Mutating a minibinder against a Bacillus cereus group DUF4926 protein

The target was a DUF4926 domain-containing protein from the Bacillus cereus group.

Target sequence: MFKIGDMVKVVRENQSGEIGEHNIDEGTIGKIVNVFVDEEFADGVCVTNFEVTFDEEPDNIYFEAGALILAE

Starting minibinder sequence: SEEWQEEQIRRAEYNPFNQVLRARFTADPIPDSPKTNALKEKIKEKTKAFYNEMAEKGKSLSKEEKKEKAIAVLREVLPILVELMEVAEAEQ

Folding the sequences together gives this model.
């Protein structure tokens, strides 16, 4: 599982309906700044998600795990 | 503050669900007190109601309708978040 400080690369769009589309280009490199494990979004719906900062974005963006890989 | 809130709404035109998440999670690191916890709970209640609605009705809503609902909950939550930040600043 990703941790705070990990450098990550975007590899696909979010598929979670709760997190929603991130609209960050595939291949973009960012840094994990927060981890939310099994966060309850709705009754009985828990979603693990990751807050990522990017140099070119005014806001941090939220990702499901499957949208990211560790960057080399 | 009102200008800051309108800027957050403008950003939601591009990424509406991300802005709801940002508002929800911005509250978490603010230090706990009786006043701040009450405000945090109000924010949690409103965002949870939004996500419950999306879970129940989301498949029947268009992308534009989901955006409109996300912006609507943001308009409810942002004033509470501002109050939370002001209370936290006053309590140091």
């Amino acid at each position: 599982m990703f941790k705070i400080g990990d450098m990550v690369k975007v590899v696909r769009e979010n598929q979670s309906g709760e997190i929603g589309e991130h609209n960050i280009d595939e291949g973009t490199i960012g840094k994990i700044v927060n981890v939310f494990v099994d966060e309850e979004f709705a009754d009985g719906v828990c979603v693990t998600n990751f807050e990522v900062t990017f140099d070119e974005e005014p806001d941090n963006i939220y990702f499901e795990a499957g949208a990211l890989i560790l960057a080399e | 503050s009102e200008e800051w809130q309108e800027e957050q709404i403008r950003r939601a035109e591009y990424n509406p669900f991300n802005q709801v998440l940002r508002a929800r999670f911005t509250a978490d690191p603010i230090p706990d007190s009786p006043k701040t916890n009450a405000l945090k709970e109000k924010i949690k209640e409103k965002t949870k109601a939004f996500y419950n609605e999306m879970a129940e009705k989301g498949k029947s809503l268009s992308k534009e309708e989901k955006k409109e609902k996300a912006i609507a909950v943001l308009r409810e939550v942002l004033p509470i978040l501002v109050e939370l930040m002001e209370v936290a600043e006053a309590e140091q």

All structures here were modelled, and every effect on binding is a prediction drawn from them rather than a measurement.

With R11N in place in round 1, the binder was predicted to fall far below the parent, the best design so far, which at this point was the starting sequence. R11, in the binder's first helix, had lain against D59 in a target loop and formed a salt bridge with it. Asparagine is shorter and uncharged, so it cannot supply that pairing. The mutant could not be placed reliably on the target, leaving its contacts unknown.

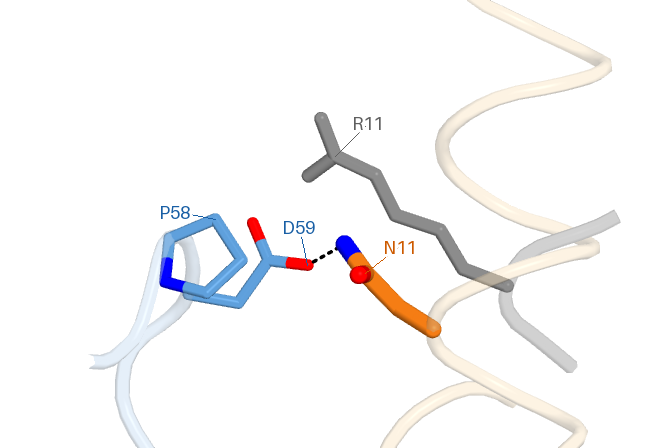
R11N is shown near target P58 and D59, with the old side chain gray, the new one orange and target residues blue. Each close-up shows one of several predicted models, with close polar atoms joined by dashes; the description keeps to bonds found in a majority of the models.

In round 2, modelling suggested that R11E might make the binder much less potent than the parent. The salt bridge gave way to a negative charge close to the equally negative target D59. Binder F17 gained a contact with target G17, but this apparently did little to offset the change from attraction to repulsion.

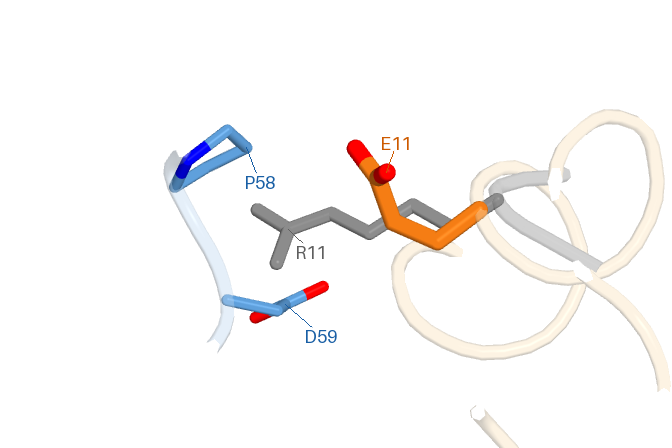
R11E is shown beside target P58 and D59.

After K63W in round 3, the binder was expected to show a large loss in affinity relative to the parent. K63, in the fourth helix, had formed a salt bridge with E21 in a target loop, whereas tryptophan found no lasting contact. A flexible, positive side chain probably suited this acidic spot better than a bulky ring.

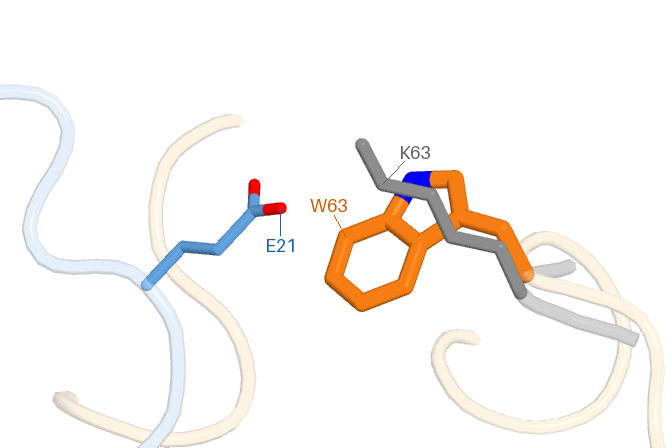
K63W is shown with target E21.

F17W, in round 4, was predicted to be detrimental to binding. In the binder's second helix, both the parent's phenylalanine and the new tryptophan rested against target loop residues I19 and G20. The contacts therefore did not explain the loss, although the larger ring may have fitted the loop less comfortably.

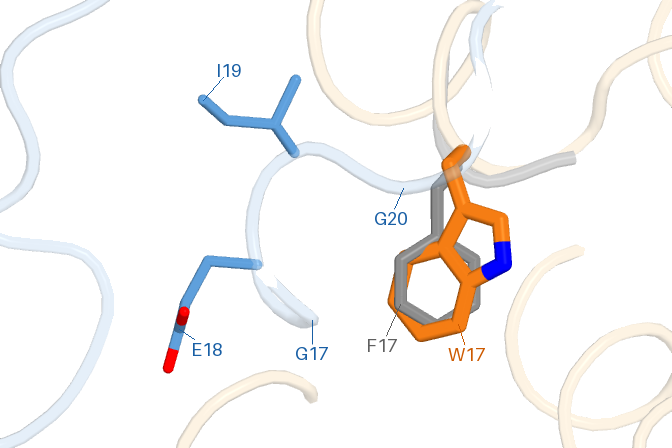
F17W is shown against target G17, E18, I19 and G20.

Round 5 combined F17K and K63N, and the modelled binder greatly underperformed the parent. K17 traded the ring's packing against target I19 and G20 for a hydrogen bond to the backbone of target G17, while N63 lost the salt bridge to target E21. A hydrogen bond to the target N60 backbone also passed from binder N18 to R22. Either mutation could have been costly, and their effects could not be separated.

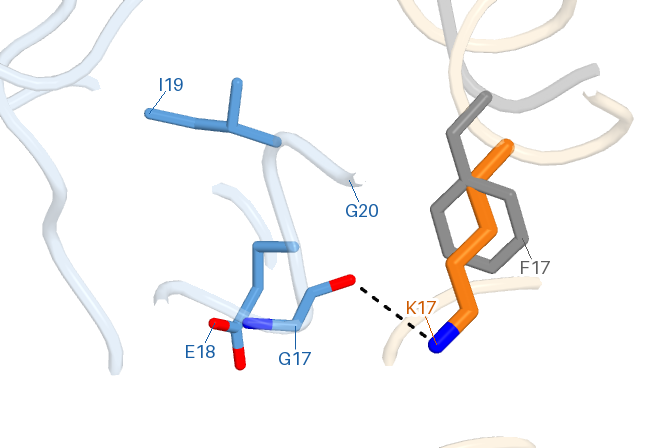
F17K is shown with target G17, E18, I19 and G20.

The N18I mutation of round 6 appeared likely to leave a far weaker binder than the parent. N18, in the second helix, had hydrogen-bonded to the backbone of target N60 and Y62 while nestling against I61 and Y62. Isoleucine kept the packing, but its hydrocarbon side chain could not replace the amide's hydrogen bonds, a plausible cause of the decline. Binder R24 also lost its salt bridge to target E39.

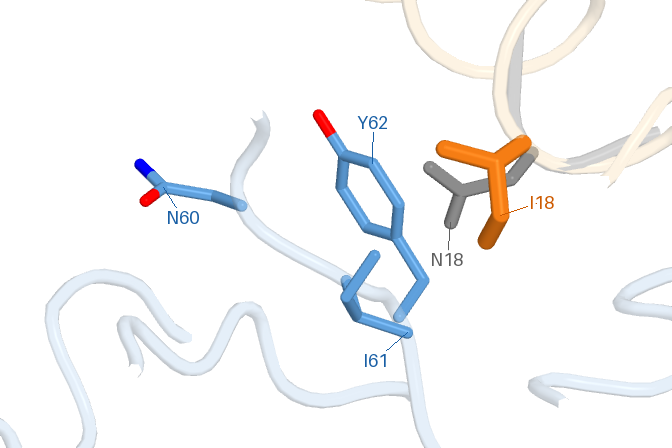
N18I is shown beside target N60, I61 and Y62.

After R11F in round 7, computed affinity dropped below the parent's. Phenylalanine still leaned on target D59, and binder F17 picked up target G17, but the salt bridge was gone. The loss was milder than with asparagine or glutamate, suggesting that a large neutral side chain could preserve part of what arginine provided.

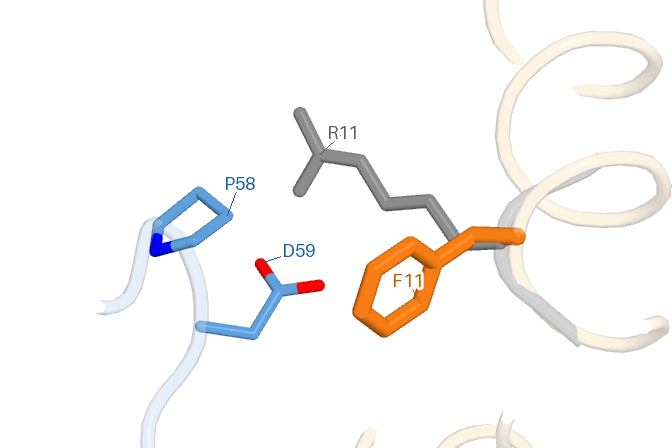
R11F is shown next to target P58 and D59.

In round 8, Q19R was judged likely to be strongly detrimental to binding. Q19, in the second helix, had only grazed target D59, and arginine formed a salt bridge with it. Meanwhile, binder N15 lost its hydrogen bond to the backbone of target H22. The contacts did not readily account for so large a decline. Binder R11 and R22 already paired with D59, so another partner may have had little to add.

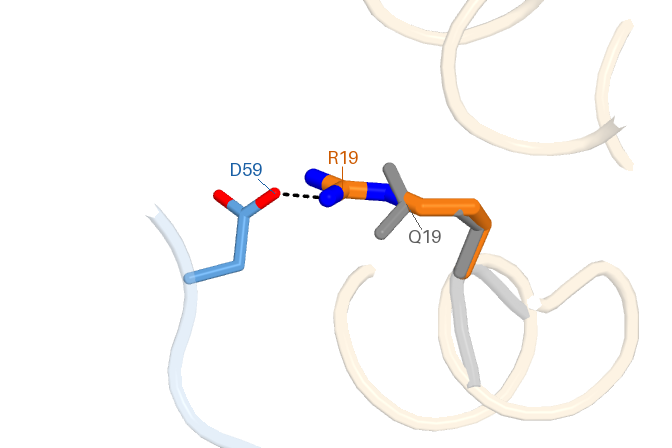
Q19R is shown with target D59.

With Y14E and K48L in round 9, the binder was predicted to do far worse than the parent. Y14, in the first helix, had brushed target N23, and E14 hydrogen-bonded to it through its own backbone. K48, in the third helix, had formed salt bridges with target E40 and D43 and lain against A42 and D43; leucine contacted only target F41. Binder Y51 also lost contact with A42, and binder N52 lost a hydrogen bond to D43. Disruption of this patch may have contributed, as may the acid added near an already acidic target.

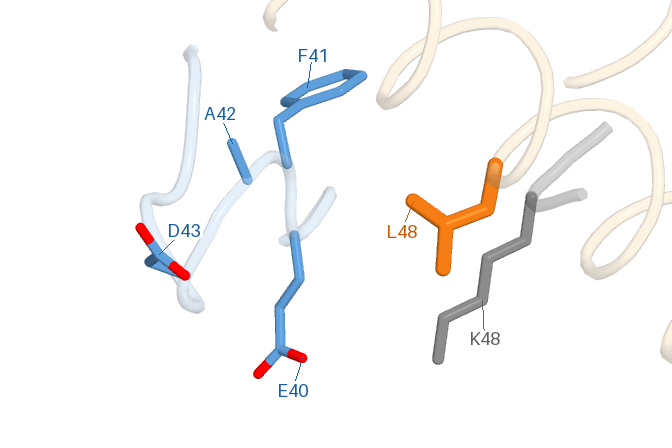
K48L is shown among target E40, F41, A42 and D43.

Round 10 paired R11M with D28H, which the model suggested could sharply reduce potency relative to the parent. Methionine stayed against target D59 without a salt bridge. In the second helix, H28 replaced an unfavorable approach between D28 and target E39 with a hydrogen bond. Binder F25 gained contact with target N49, while binder R24 lost its salt bridge to E39. The result matched the other replacements of R11, so any benefit from H28 could have been masked.

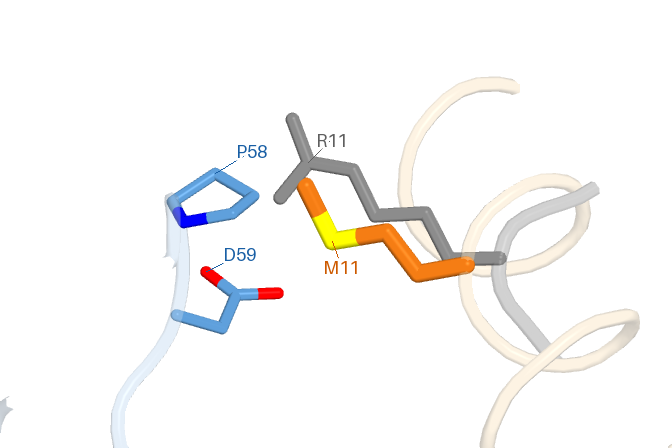
R11M is shown beside target P58 and D59.

After F25K and A55V in round 11, the binder showed a predicted gain in affinity over the parent. F25, in the second helix, had sat against the target's strand residues F36, E39, F41 and Y62. Lysine kept contact with F36 and Y62 and added a salt bridge to E39 and a hydrogen bond to target N49. Its hydrocarbon stem and charged tip seemed suited to this mix of aromatic and polar neighbors. In the third helix, V55 reached target V45, where alanine had made no stable contact.

Elsewhere, binder R11 gained contact with target P58, binder F17 with target G17, and binder R22 with the target N60 backbone. Binder N15 lost its bond to target H22, and binder N18 let go of target N60 and I61. Neither mutation could be credited alone, and both were carried forward in the new parent.

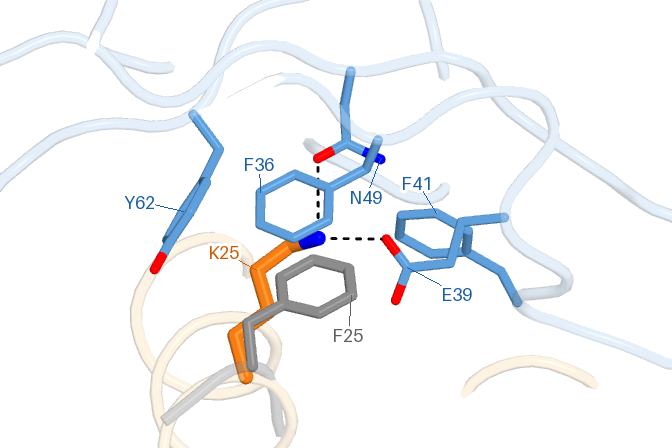
F25K is shown among target F36, E39, F41, N49 and Y62.

Q19R together with K48N, in round 12, was predicted to be roughly neutral for binding. R19 again formed a salt bridge with target D59, while N48 gave up the bridges to target E40 and D43 and touched only A42. Binder N15 regained its bond to target H22, but binder R11, Y14 and F17 each lost a contact. Gains and losses may have balanced. The result showed that neither R19 nor the removal of K48 was necessarily ruinous, but the parent was retained.

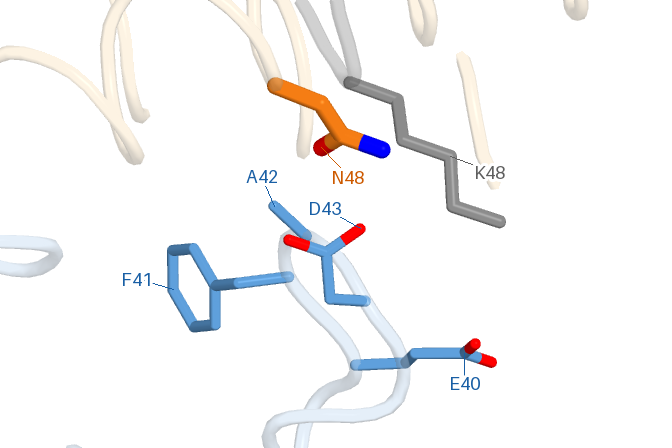
K48N is shown with target E40, F41, A42 and D43.

With L21F in round 13, the binder was expected to underperform the parent. Leucine, in the second helix, had fitted against target F41 and Y62, and phenylalanine extended this contact to target N49. However, binder K25 lost its hydrogen bond to N49, and binder K48 its salt bridge to target E40. Despite new backbone bonds elsewhere, the larger ring may have crowded its neighbors out of useful positions.

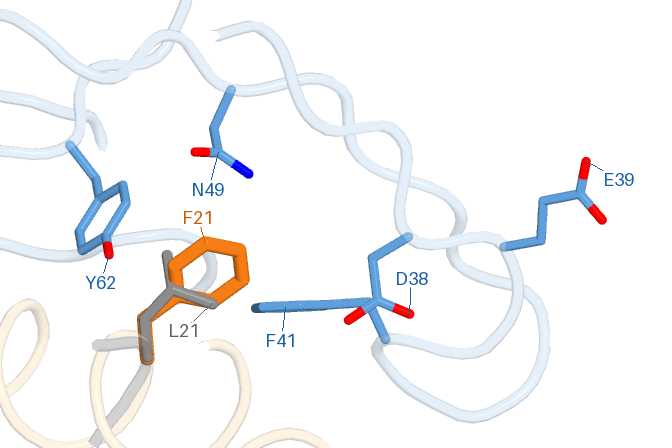
L21F is shown near target D38, E39, F41, N49 and Y62.

In round 14, N18I and K48N together looked likely to make the binder far less potent than the parent. I18 stayed against target Y62 but lost the hydrogen bond to its backbone. N48 exchanged salt bridges for hydrogen bonds to target D43, while binder R24 and N52 lost bonds to the backbone of target E40 and D43, respectively. N18I was the likelier cause, since it had fared badly alone and K48N had been tolerated alongside Q19R.

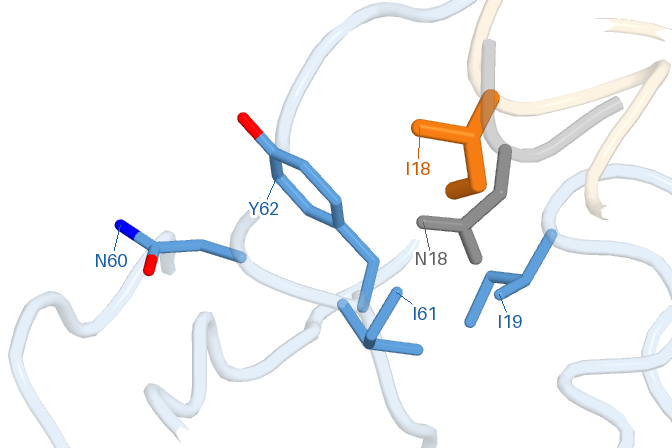
N18I is shown with target I19, N60, I61 and Y62.

After N15R in round 15, modelled affinity rose above the parent's. N15, in the loop between the binder's first two helices, had only skimmed target E21, H22, N23 and I61. Arginine settled against H22 and I61, hydrogen-bonded to the H22 backbone and formed a salt bridge with target E57. Binder N18 gained a backbone-to-backbone bond with target I19, although binder K48 lost contact with target A42. Arginine's length and charge probably helped by engaging a previously unused acid. N15R joined F25K and A55V in the parent.

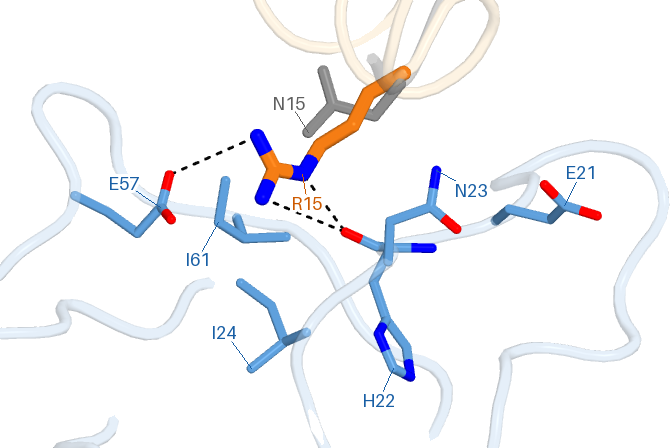
N15R is shown among target E21, H22, N23, I24, E57 and I61.

Y14K and R22K, in round 16, were together predicted to benefit binding relative to the parent. K14 kept the packing and its own backbone's bond to target N23, but lost a further bond to the N23 backbone. K22, in the second helix, kept arginine's packing and salt bridge with target D59 while giving up target Y62 and N60. Binder K48 regained target A42. These mostly reduced contacts did not explain the gain, though the added positive charge may have suited the acidic target. Both mutations were kept.

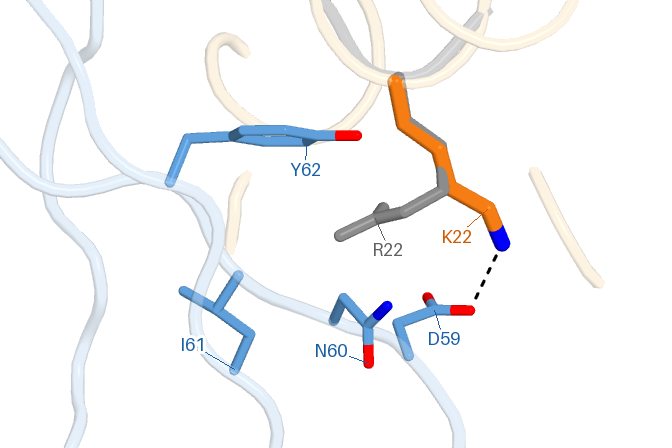
R22K is shown beside target D59, N60, I61 and Y62.

The best design carried Y14K, N15R, R22K, F25K and A55V. It was predicted to bind far better than the starting design, with a confidently modelled interface.

Final minibinder sequence: SEEWQEEQIRRAEKRPFNQVLKARKTADPIPDSPKTNALKEKIKEKTKAFYNEMVEKGKSLSKEEKKEKAIAVLREVLPILVELMEVAEAEQ

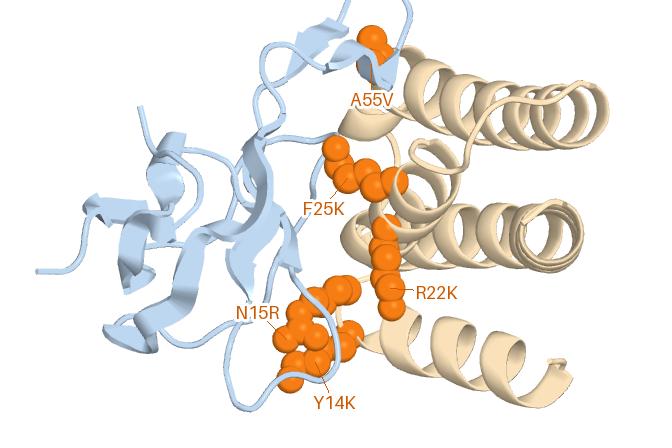
The final complex is shown with the target pale blue, the binder pale orange and side chains that differ from the start as orange spheres.

Overall, the predictions favored long, positive side chains placed against the target's acids. Binder R11 and K22 paired with target D59, R15 with E57, K25 with E39, K48 with E40 and D43, and K63 with E21. Single mutations supported R11, R15 and K63 most directly. K14, K22, K25 and V55 arrived in pairs, and K48 appeared replaceable in one setting.

Between these charges, the models favored close fit over bulk: phenylalanine at binder position 17 against the target's G17 to G20 loop, leucine at 21 against F41 and Y62, and possibly valine at 55 against V45. Asparagine at 18 supplied a hydrogen bond to the target Y62 backbone. Binder Y51 and N52 held the region around target A42, but were never varied.

The predictions argued against removing the positive charge at binder position 11 or 63, placing an acid beside target D59, enlarging residue 17 or 21, and making residue 18 hydrophobic. They also gave no support to adding arginine at 19, whose new salt bridge came with no predicted gain in either design that carried it.